Researcher: The target is a DUF4303 domain-containing protein from Verrucomicrobiota: MPSIQPDRLADQVYVALRAAFSDLINVNAHQRFYAFALFTDDSLQFLHPAANTEEALTSTLKRYREKVDPKYGCTSTRAGLRWSYGDWGFFVPDAGEKHFKEINGTLRTHFDRMGAEEDSEEEFESLWSAILNGFQRLEQEGFFGSGAERSKITLLLVGDLPPELVESWVSALNPPDVANRFINWNCNAPDDSE

The starting design is an antibody Fv: VH: EVQLLQSGAELVRPGALVKLSCKASGFRLTKFYVHWVKQRPEQGLEWFGWISIDNGVEIYDPKFQGKASITADTSSNTAYLQLSSLTSEDTAVYYCAGFSLFSGSIKYWGQGTSVTVSS VL: DVLMTQTPLSLPVSLGDQASISCRSSQSPPLFYEYSGVEWYLQKPGQSPKLLIYKSNKRASGVPDRFSGSGSGTDFTLKISRVEAEDLGVYYCFQLNPGRYTFGGGTKLEIK

In silico complex, binder last:
Amino acid sequence: MPSIQPDRLADQVYVALRAAFSDLINVNAHQRFYAFALFTDDSLQFLHPAANTEEALTSTLKRYREKVDPKYGCTSTRAGLRWSYGDWGFFVPDAGEKHFKEINGTLRTHFDRMGAEEDSEEEFESLWSAILNGFQRLEQEGFFGSGAERSKITLLLVGDLPPELVESWVSALNPPDVANRFINWNCNAPDDSE
Amino acid sequence: EVQLLQSGAELVRPGALVKLSCKASGFRLTKFYVHWVKQRPEQGLEWFGWISIDNGVEIYDPKFQGKASITADTSSNTAYLQLSSLTSEDTAVYYCAGFSLFSGSIKYWGQGTSVTVSS
Amino acid sequence: DVLMTQTPLSLPVSLGDQASISCRSSQSPPLFYEYSGVEWYLQKPGQSPKLLIYKSNKRASGVPDRFSGSGSGTDFTLKISRVEAEDLGVYYCFQLNPGRYTFGGGTKLEIK
């Protein structure tokens, strides 16, 4: 038997993301979420939820302006920090990682057993597709809202990842205008949430 | 044998349209990102776009948007580059290259297709 | 627009010499994009480019350990500890920047 079935993984990711993001939204109901993400790296040996709000971004910006050498450039602007996922208010270990315990056990066991070139490129790629499908299912059911409110939220894959993968996911998970705004974002972008 | 095999050389007139092909042999393109790279005679390499065959996402360098159209056909395991409104500036060798998430890099390069735009 | 500036444009060497090629990006990658390394390619006359280094410092399969890459942010270096005849050709750096992927102008490694 294959050690991971893609359809089961997609279901697990959907359930875990829904639970983690529901917890974040319910506890932080007065904050304005603008990002929800999966965090991983190109080894695909873990998945963690991540998110941020405008209020958390404001706090991060204040901290960087008080404590970080201005020569670090992008860290002194709201636009530069907006997508700095490592600085987000809701990032490992405090973003709902308990909901991913089973998934991460399965991933670790899978890669420990396979280890070598016996893993086909096609099988590895199918895991990425399954995880994306799980996240897409949450988006397609309207979890993140509709219309103008949906356009304020960007769904992402973040981490030490190839840009092709990041750009493909943001395009698949978001309306085209939201995806293009992210792909073309830079430190100098207007950010009128100041 | 594992390779990307590109279509043959093209000699075309200004204003014409040309469609170049890039066929994978020995592996499936569906899980790859296919990059296209231009090299004018005796000049450097210039990236201008990629396509994800799995989900159809296309990304272009703004300079080539409108000039180039990148597509793919999963059933034939082939990626395509269409160039329109050709001028002498489009005379170049065009490479396709396959990026793999598994390797974390561009793993395969085609042999290149020469396009000559001549009056 | 991101520009990748390679120096030198031409690097004459004797076989056995150490060679060093520099690549500088006009912009730091966005903070949210940590896969900010460069790739290094060698292209010999009449051939397709061949990957040497990815993620700034990782050797591609089959690449000899005399090749090494380093750098971060905007400044990157390829070193060849002992140049061999098969190393001659044009070297390109390539930066993976979201929405814009950019080659350097190339460095020709040639015999003195």
């Amino acid at each position: 038997m294959p050690s991971i079935q893609p359809d089961r993984l997609a279901d697990q990711v959907y359930v875990a993301l829904r639970a983690a993001f529901s917890d974040l939204i319910n506890v932080n109901a007065h904050q304005r979420f603008y990002a929800f993400a999966l965090f991983t790296d190109d080894s695909l040996q873990f998945l963690h939820p991540a998110a941020n709000t405008e209020e958390a971004l404001t706090s991060t910006l204040k901290r960087y302006r008080e404590k970080v050498d201005p020569k670090y450039g992008c860290t002194s602007t709201r636009a530069g920090l907006r997508w700095s996922y490592g600085d987000w208010g809701f990032f490992v270990p405090d973003a709902g990682e308990k909901h991913f315990k089973e998934i991460n056990g399965t991933l670790r066991t899978h890669f420990d057993r396979m280890g070598a070139e016996e893993d086909s490129e096609e099988e590895f790629e199918s895991l990425w597709s399954a995880i994306l499908n799980g996240f897409q299912r949450l988006e397609q059911e309207g979890f993140f809202g509709s219309g103008a409110e949906r356009s304020k939220i960007t769904l992402l894959l973040v981490g030490d990842l190839p840009p092709e993968l990041v750009e493909s996911w943001v395009s698949a998970l978001n309306p085209p205008d939201v995806a293009n705004r992210f792909i073309n974002w830079n430190c100098n972008a207007p950010d009128d949430s100041e | 044998e594992v390779q990307l095999l590109q279509s043959g050389a093209e000699l075309v007139r200004p204003g014409a349209l040309v469609k170049l092909s890039c066929k994978a042999s020995g592996f499936r393109l569906t899980k790859f990102y296919v990059h296209w790279v231009k090299q004018r005679p005796e000049q450097g390499l210039e990236w201008f776009g990629w396509i994800s065959i799995d989900n159809g996402v296309e990304i272009y360098d703004p300079k080539f948007q409108g000039k180039a159209s990148i597509t793919a056909d999963t059933s034939s395991n082939t990626a395509y580059l269409q160039l329109s409104s050709l001028t002498s500036e489009d005379t170049a060798v065009y490479y396709c290259a396959g990026f793999s998430l598994f390797s974390g890099s561009i793993k395969y390069w085609g042999q290149g297709t020469s396009v000559t735009v001549s009056s | 627009d991101v520009l990748m500036t390679q120096t030198p444009l031409s690097l004459p060497v004797s076989l056995g010499d150490q060679a060093s090629i520099s690549c500088r990006s006009s912009q730091s990658p966005p903070l949210f994009y940590e896969y900010s390394g460069v790739e290094w390619y060698l292209q010999k006359p009449g051939q397709s480019p061949k990957l040497l280094i990815y993620k700034s410092n990782k050797r591609a399969s089959g690449v000899p350990d005399r090749f090494s890459g380093s750098g971060s942010g905007t400044d990157f270096t390829l070193k060849i500890s002992r140049v061999e005849a098969e190393d001659l050709g044009v070297y390109y750096c390539f930066q993976l920047n979201p929405g814009r992927y950019t080659f350097g102008g190339g460095t020709k490694l040639e015999i003195k």

How does it sit?

Modeller: All structures and outcomes here are computed, not measured. Numbering is sequential along each chain; antibody residues carry HC (heavy) or LC (light), and unlabelled residues are the target's. Both chains gather around Pro162 and the helix from Pro163 to Ser168. HC also reaches the helix bearing Glu121 and Glu125, while the first LC loop extends toward Trp83 and Tyr85.

Researcher: What does HC S52Q do?

Modeller: It ranks worse. HC Ser52, in CDR-H2, only grazes Ser168, and glutamine does no more. The pose shifts, gaining some contacts but losing others, including the HC Asp54 hydrogen bond to Ser129. The longer side chain may fit poorly.

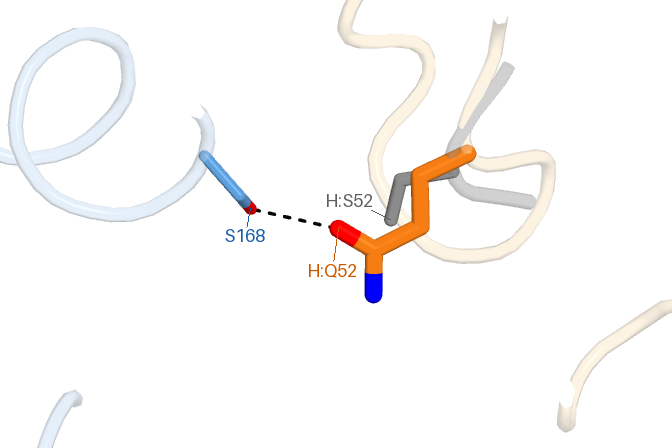
HC S52Q beside Ser168, with the old side chain gray, the new one orange and target residues blue. In every panel, a dashed line is a polar contact in that particular model; only those that persist from model to model count as bonds in the text.

Researcher: And HC H35P?

Modeller: Predicted binding is greatly reduced. HC His35, in CDR-H1, packs against Glu164 and hydrogen-bonds to it; with proline, no reliable pose emerges. Proline cannot donate that bond and may also distort the backbone.

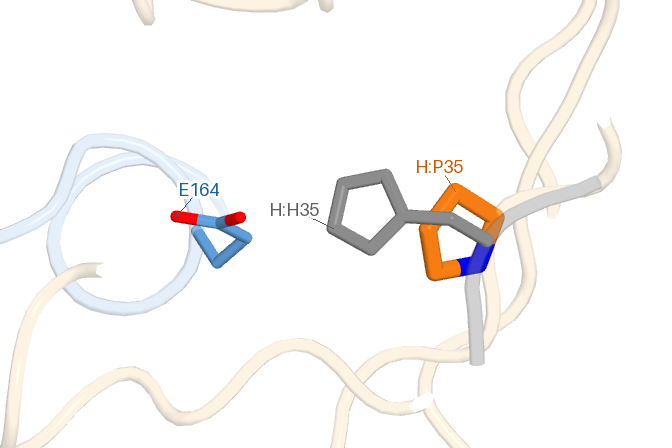
HC H35P near Glu164, overlaid on the earlier pose.

Researcher: What about LC E34L?

Modeller: Predicted binding is essentially unchanged. LC Glu34, in CDR-L1, hydrogen-bonds to Tyr85, whereas leucine makes no lasting contact. That bond appears dispensable, and the starting design remains the current lead.

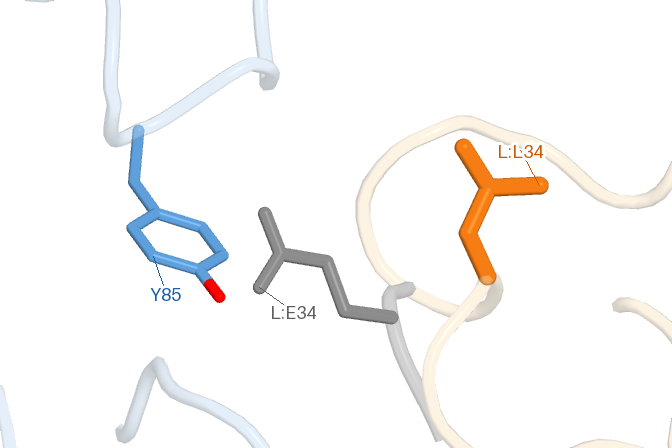
LC E34L with Tyr85.

Researcher: How does HC V57I + LC Y35V fare?

Modeller: The modelled interface deteriorates. In CDR-H2, HC Ile57 keeps valine's contact with Ser171 but loses Ser168. In CDR-L1, LC Tyr35 lies along Asp160 through Pro163, while valine reaches only Asp160. New hydrogen bonds to the target backbone elsewhere do not compensate. Losing the ring's broad coverage is a plausible cause, though this candidate cannot separate the changes.

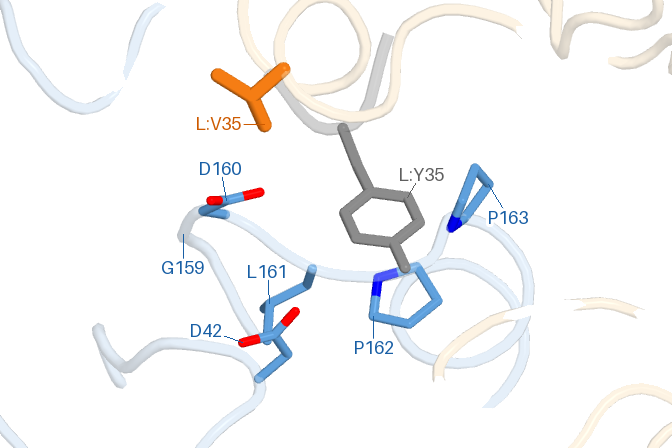
LC Y35V with Asp42 and Gly159 through Pro163.

Researcher: Take HC S100A + LC Y101D.

Modeller: It ranks far worse, with no dependable pose. Both positions are in CDR3 loops. Alanine removes the HC Ser100 hydroxyl that bonds to Glu121. LC Tyr101 packs on Pro163 and Glu164 and bonds to Glu167, so aspartate puts a negative charge among acids. Repulsion is plausible, but either change could contribute.

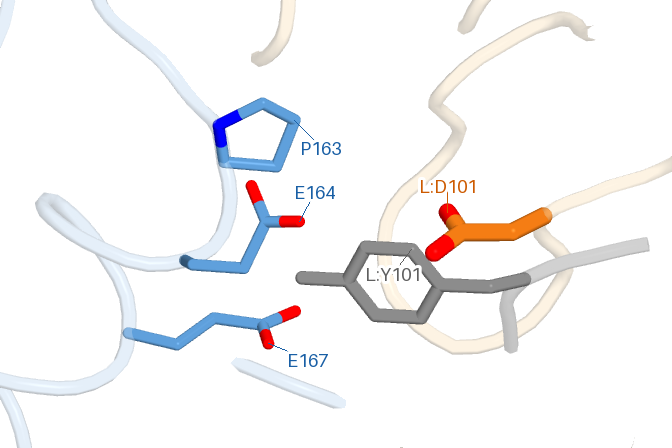
LC Y101D with Pro163, Glu164 and Glu167.

Researcher: What happens with HC L101I?

Modeller: Predicted affinity rises, and this becomes the current lead. Like leucine, this CDR-H3 isoleucine packs on Glu125, Trp128 and Leu165, with a backbone hydrogen bond to Glu125. It also reaches Phe124, suggesting that its branching better suits the hydrophobic patch between the helices.

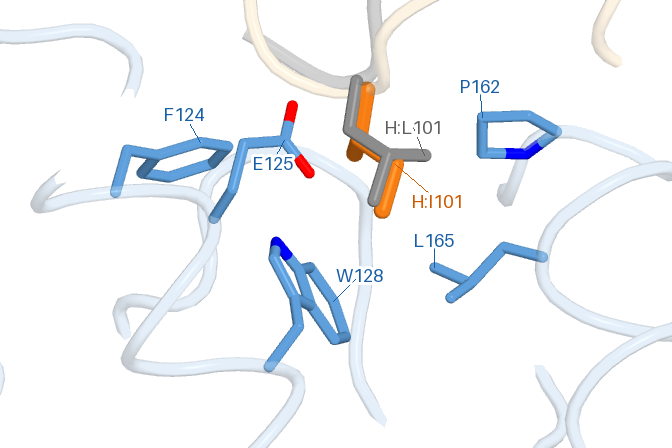
HC L101I with Phe124, Glu125, Trp128, Pro162 and Leu165.

Researcher: And HC Y33F on that lead?

Modeller: It ranks about the same and is not kept. Either ring at this CDR-H1 position rests on Glu164 and Ser168, so the hydroxyl seems to add little.

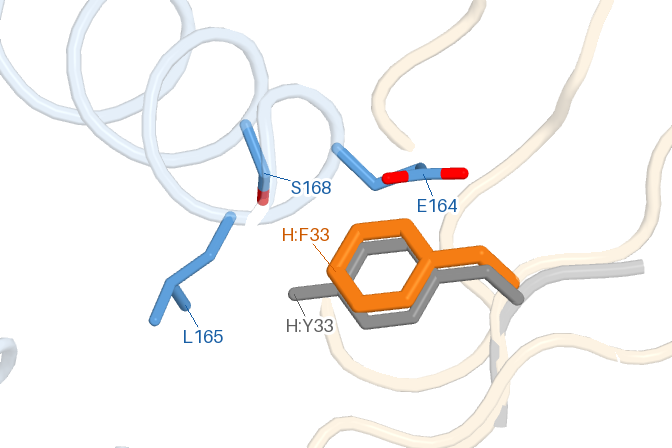
HC Y33F with Glu164, Leu165 and Ser168.

Researcher: What about HC Y33E + LC Y33L?

Modeller: Predicted affinity falls sharply, and the pose becomes uncertain. An acid replaces the HC ring beside Glu164. In CDR-L1, LC Tyr33 packs on Pro163 and Glu167 and hydrogen-bonds to the latter, a bond leucine cannot make. Repulsion, lost ring packing or the missing bond could each matter.

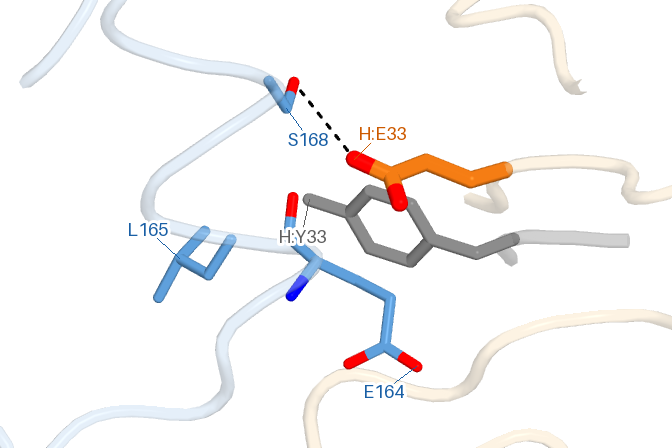
HC Y33E with Glu164, Leu165 and Ser168.

Researcher: How does HC N55D + HC F99A compare?

Modeller: It ranks much worse, without a convincing pose. HC Asn55, in CDR-H2, hydrogen-bonds to Ser168, and aspartate adds charge there. Alanine removes the CDR-H3 ring of HC Phe99 from Pro162 and Glu164, probably leaving a gap. Neither change can be singled out.

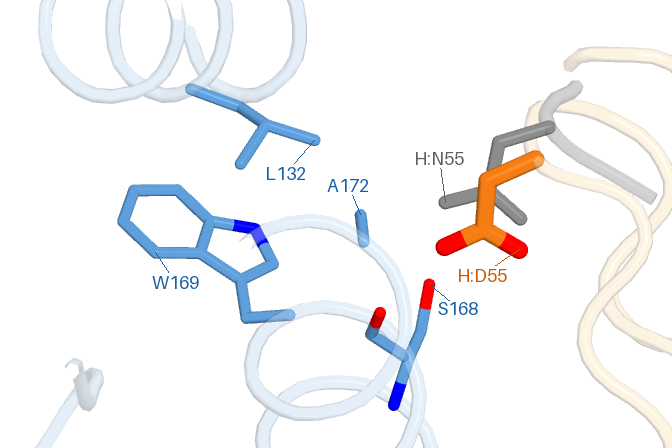
HC N55D overlaid on the earlier pose, with Leu132, Ser168, Trp169 and Ala172.

Researcher: And LC F32L?

Modeller: The modelled interface holds steady, so the current lead stays. In CDR-L1, leucine retains phenylalanine's contacts with Tyr85, Val158 and Phe182 but gives up Trp83 and Val166. A smaller hydrophobic side chain apparently suffices.

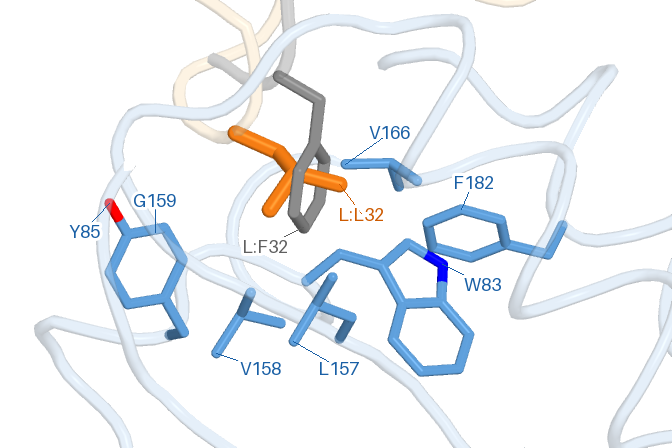
LC F32L with Trp83, Tyr85, Val158, Val166 and Phe182.

Researcher: What does HC I101T do?

Modeller: It is predicted to weaken binding severely, leaving no trustworthy pose. Threonine branches like isoleucine but is smaller and polar, probably a poor match for Phe124, Trp128 and Leu165. Branching alone seems insufficient without nonpolar bulk.

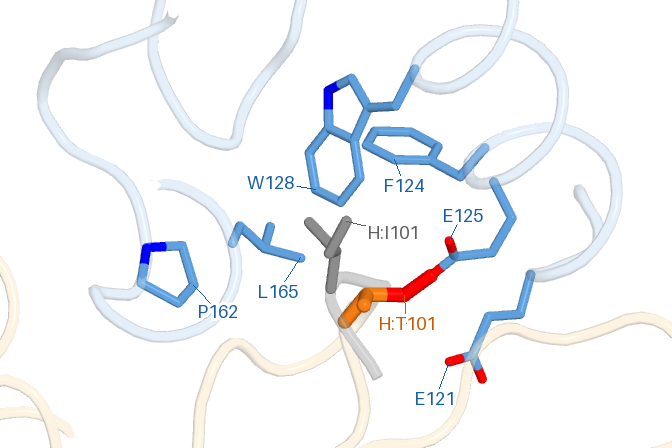
HC I101T with Phe124, Glu125, Trp128 and Leu165.

Researcher: What about LC Y101F?

Modeller: Predicted binding is reduced. Phenylalanine packs on Pro163 and Glu164 but lacks the hydroxyl through which LC Tyr101 bonds to Glu167. That bond appears to matter more than the packing.

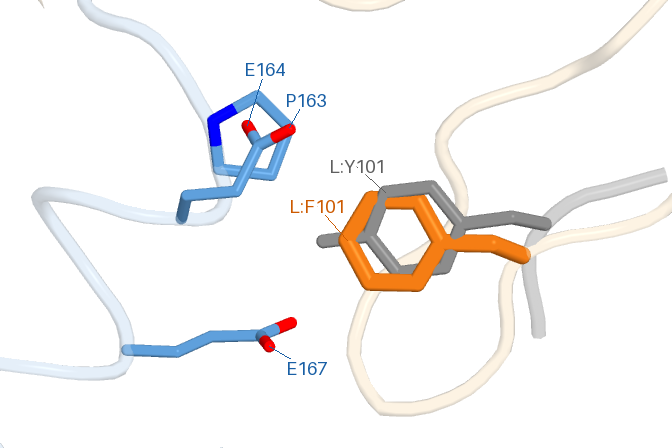
LC Y101F with Pro163, Glu164 and Glu167.

Researcher: How does HC Y33F + HC S52D fare?

Modeller: It ranks better, and both changes enter the current lead. HC Asp52 packs against Ser168 and hydrogen-bonds to it, where serine scarcely reaches. HC Phe33 adds Leu165 to its contacts, and HC Val57 meets Ala172. Since HC Y33F alone is neutral, aspartate probably drives the gain, perhaps helped by the pairing. Shorter than glutamine, it may accept the hydrogen bond without crowding.

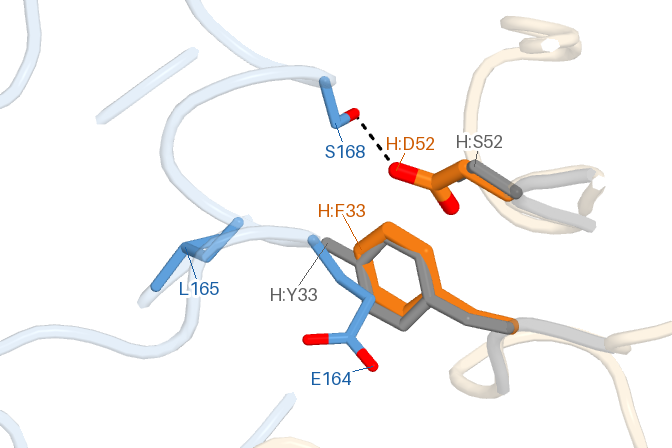
HC Y33F + HC S52D with Glu164, Leu165 and Ser168.

Researcher: And HC F99T?

Modeller: The modelled interface deteriorates badly, with no credible pose. Threonine probably cannot cover Pro162 and Glu164 as HC Phe99 does. This suggests that losing the ring could also account for the earlier candidate containing HC F99A.

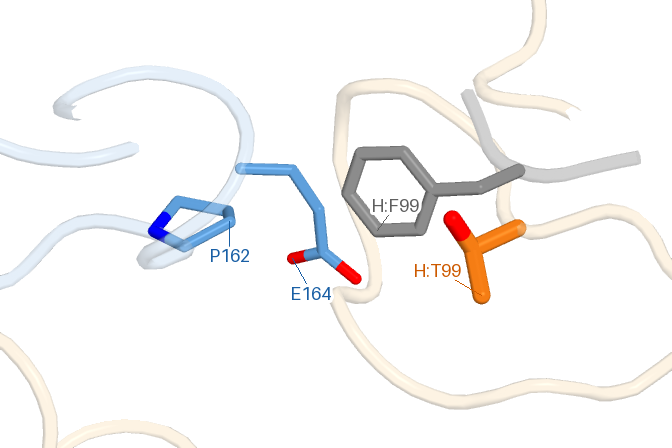
HC F99T with Pro162 and Glu164.

Researcher: What happens with LC L96R?

Modeller: It is predicted to strengthen binding and becomes the current lead. In CDR-L3, arginine keeps leucine's packing on Pro163 and adds packing and a salt bridge with Glu164, a likely source of the gain. LC Pro30 and LC Leu31 now meet Trp185, while the hydrogen bonds from HC Asp54 to Ser129 and HC Ser100 to Glu121 disappear.

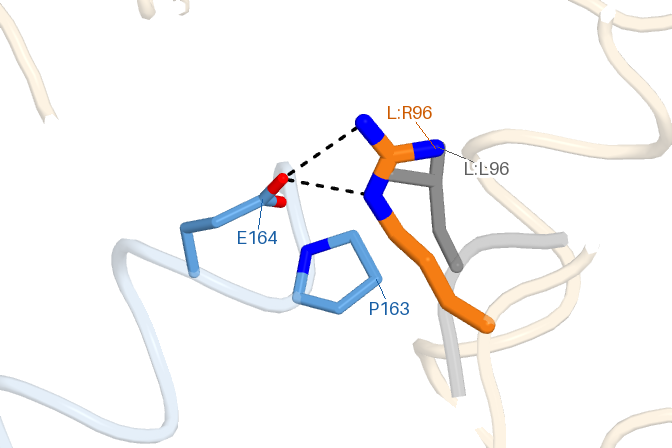
LC L96R with Pro163 and Glu164.

Researcher: What about HC V57I by itself?

Modeller: Predicted affinity stays level, and the change is not kept. Both side chains rest on Ser171, though HC Asn55 loses its bond to Ser168. This points toward LC Y35V as the costly part of the earlier pair, although the background differs.

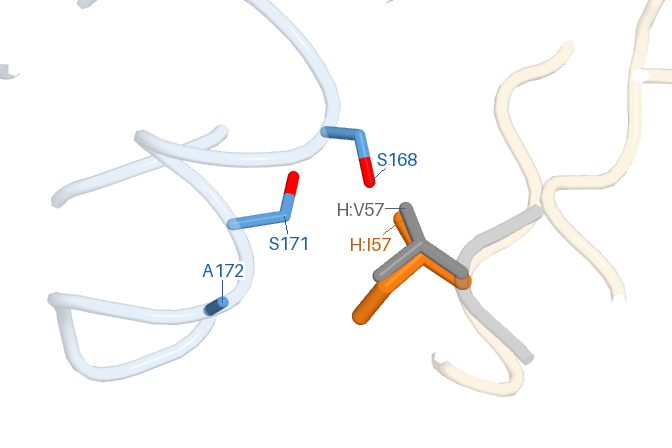
HC V57I with Ser168, Ser171 and Ala172.

Researcher: Which design comes out best overall?

Modeller: The one carrying HC Y33F + HC S52D + HC L101I + LC L96R: VH: EVQLLQSGAELVRPGALVKLSCKASGFRLTKFFVHWVKQRPEQGLEWFGWIDIDNGVEIYDPKFQGKASITADTSSNTAYLQLSSLTSEDTAVYYCAGFSIFSGSIKYWGQGTSVTVSS VL: DVLMTQTPLSLPVSLGDQASISCRSSQSPPLFYEYSGVEWYLQKPGQSPKLLIYKSNKRASGVPDRFSGSGSGTDFTLKISRVEAEDLGVYYCFQRNPGRYTFGGGTKLEIK

It ranks far better than the start, with a confidently predicted interface. In this model, HC Ile101 packs only on Leu165, while HC Phe102 covers Glu121, Phe124 and Glu125. HC Asp54 sits near Glu125, a possible repulsion.

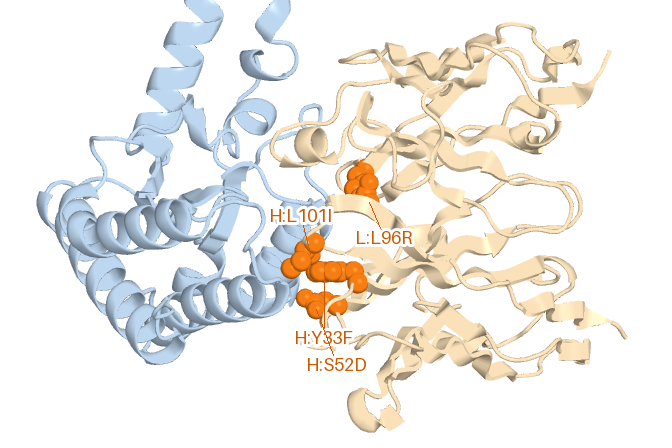
The final complex, with the target pale blue, the binder pale orange and side chains that differ from the start as orange spheres.

Researcher: So what does this target want from a binder?

Modeller: The predictions favor close packing from Pro162 to Ser168, with partners for the polar side chains. Glu164 suits histidine at HC 35 and arginine at LC 96. Glu167 favors the hydroxyl of LC Tyr101, and Ser168 a short acceptor such as HC Asp52. Around these, they favor an aromatic ring at HC 99 and nonpolar bulk at HC 101, with isoleucine the best tried. Rings at HC 33, LC 33 and LC 35 look worth keeping, though that evidence comes from paired changes. LC 32, LC 34 and HC 57 tolerate the substitutions tried.

They disfavor proline at HC 35, glutamine at HC 52, small polar residues at HC 99 or HC 101 and, more tentatively, acids facing Glu164 or Glu167.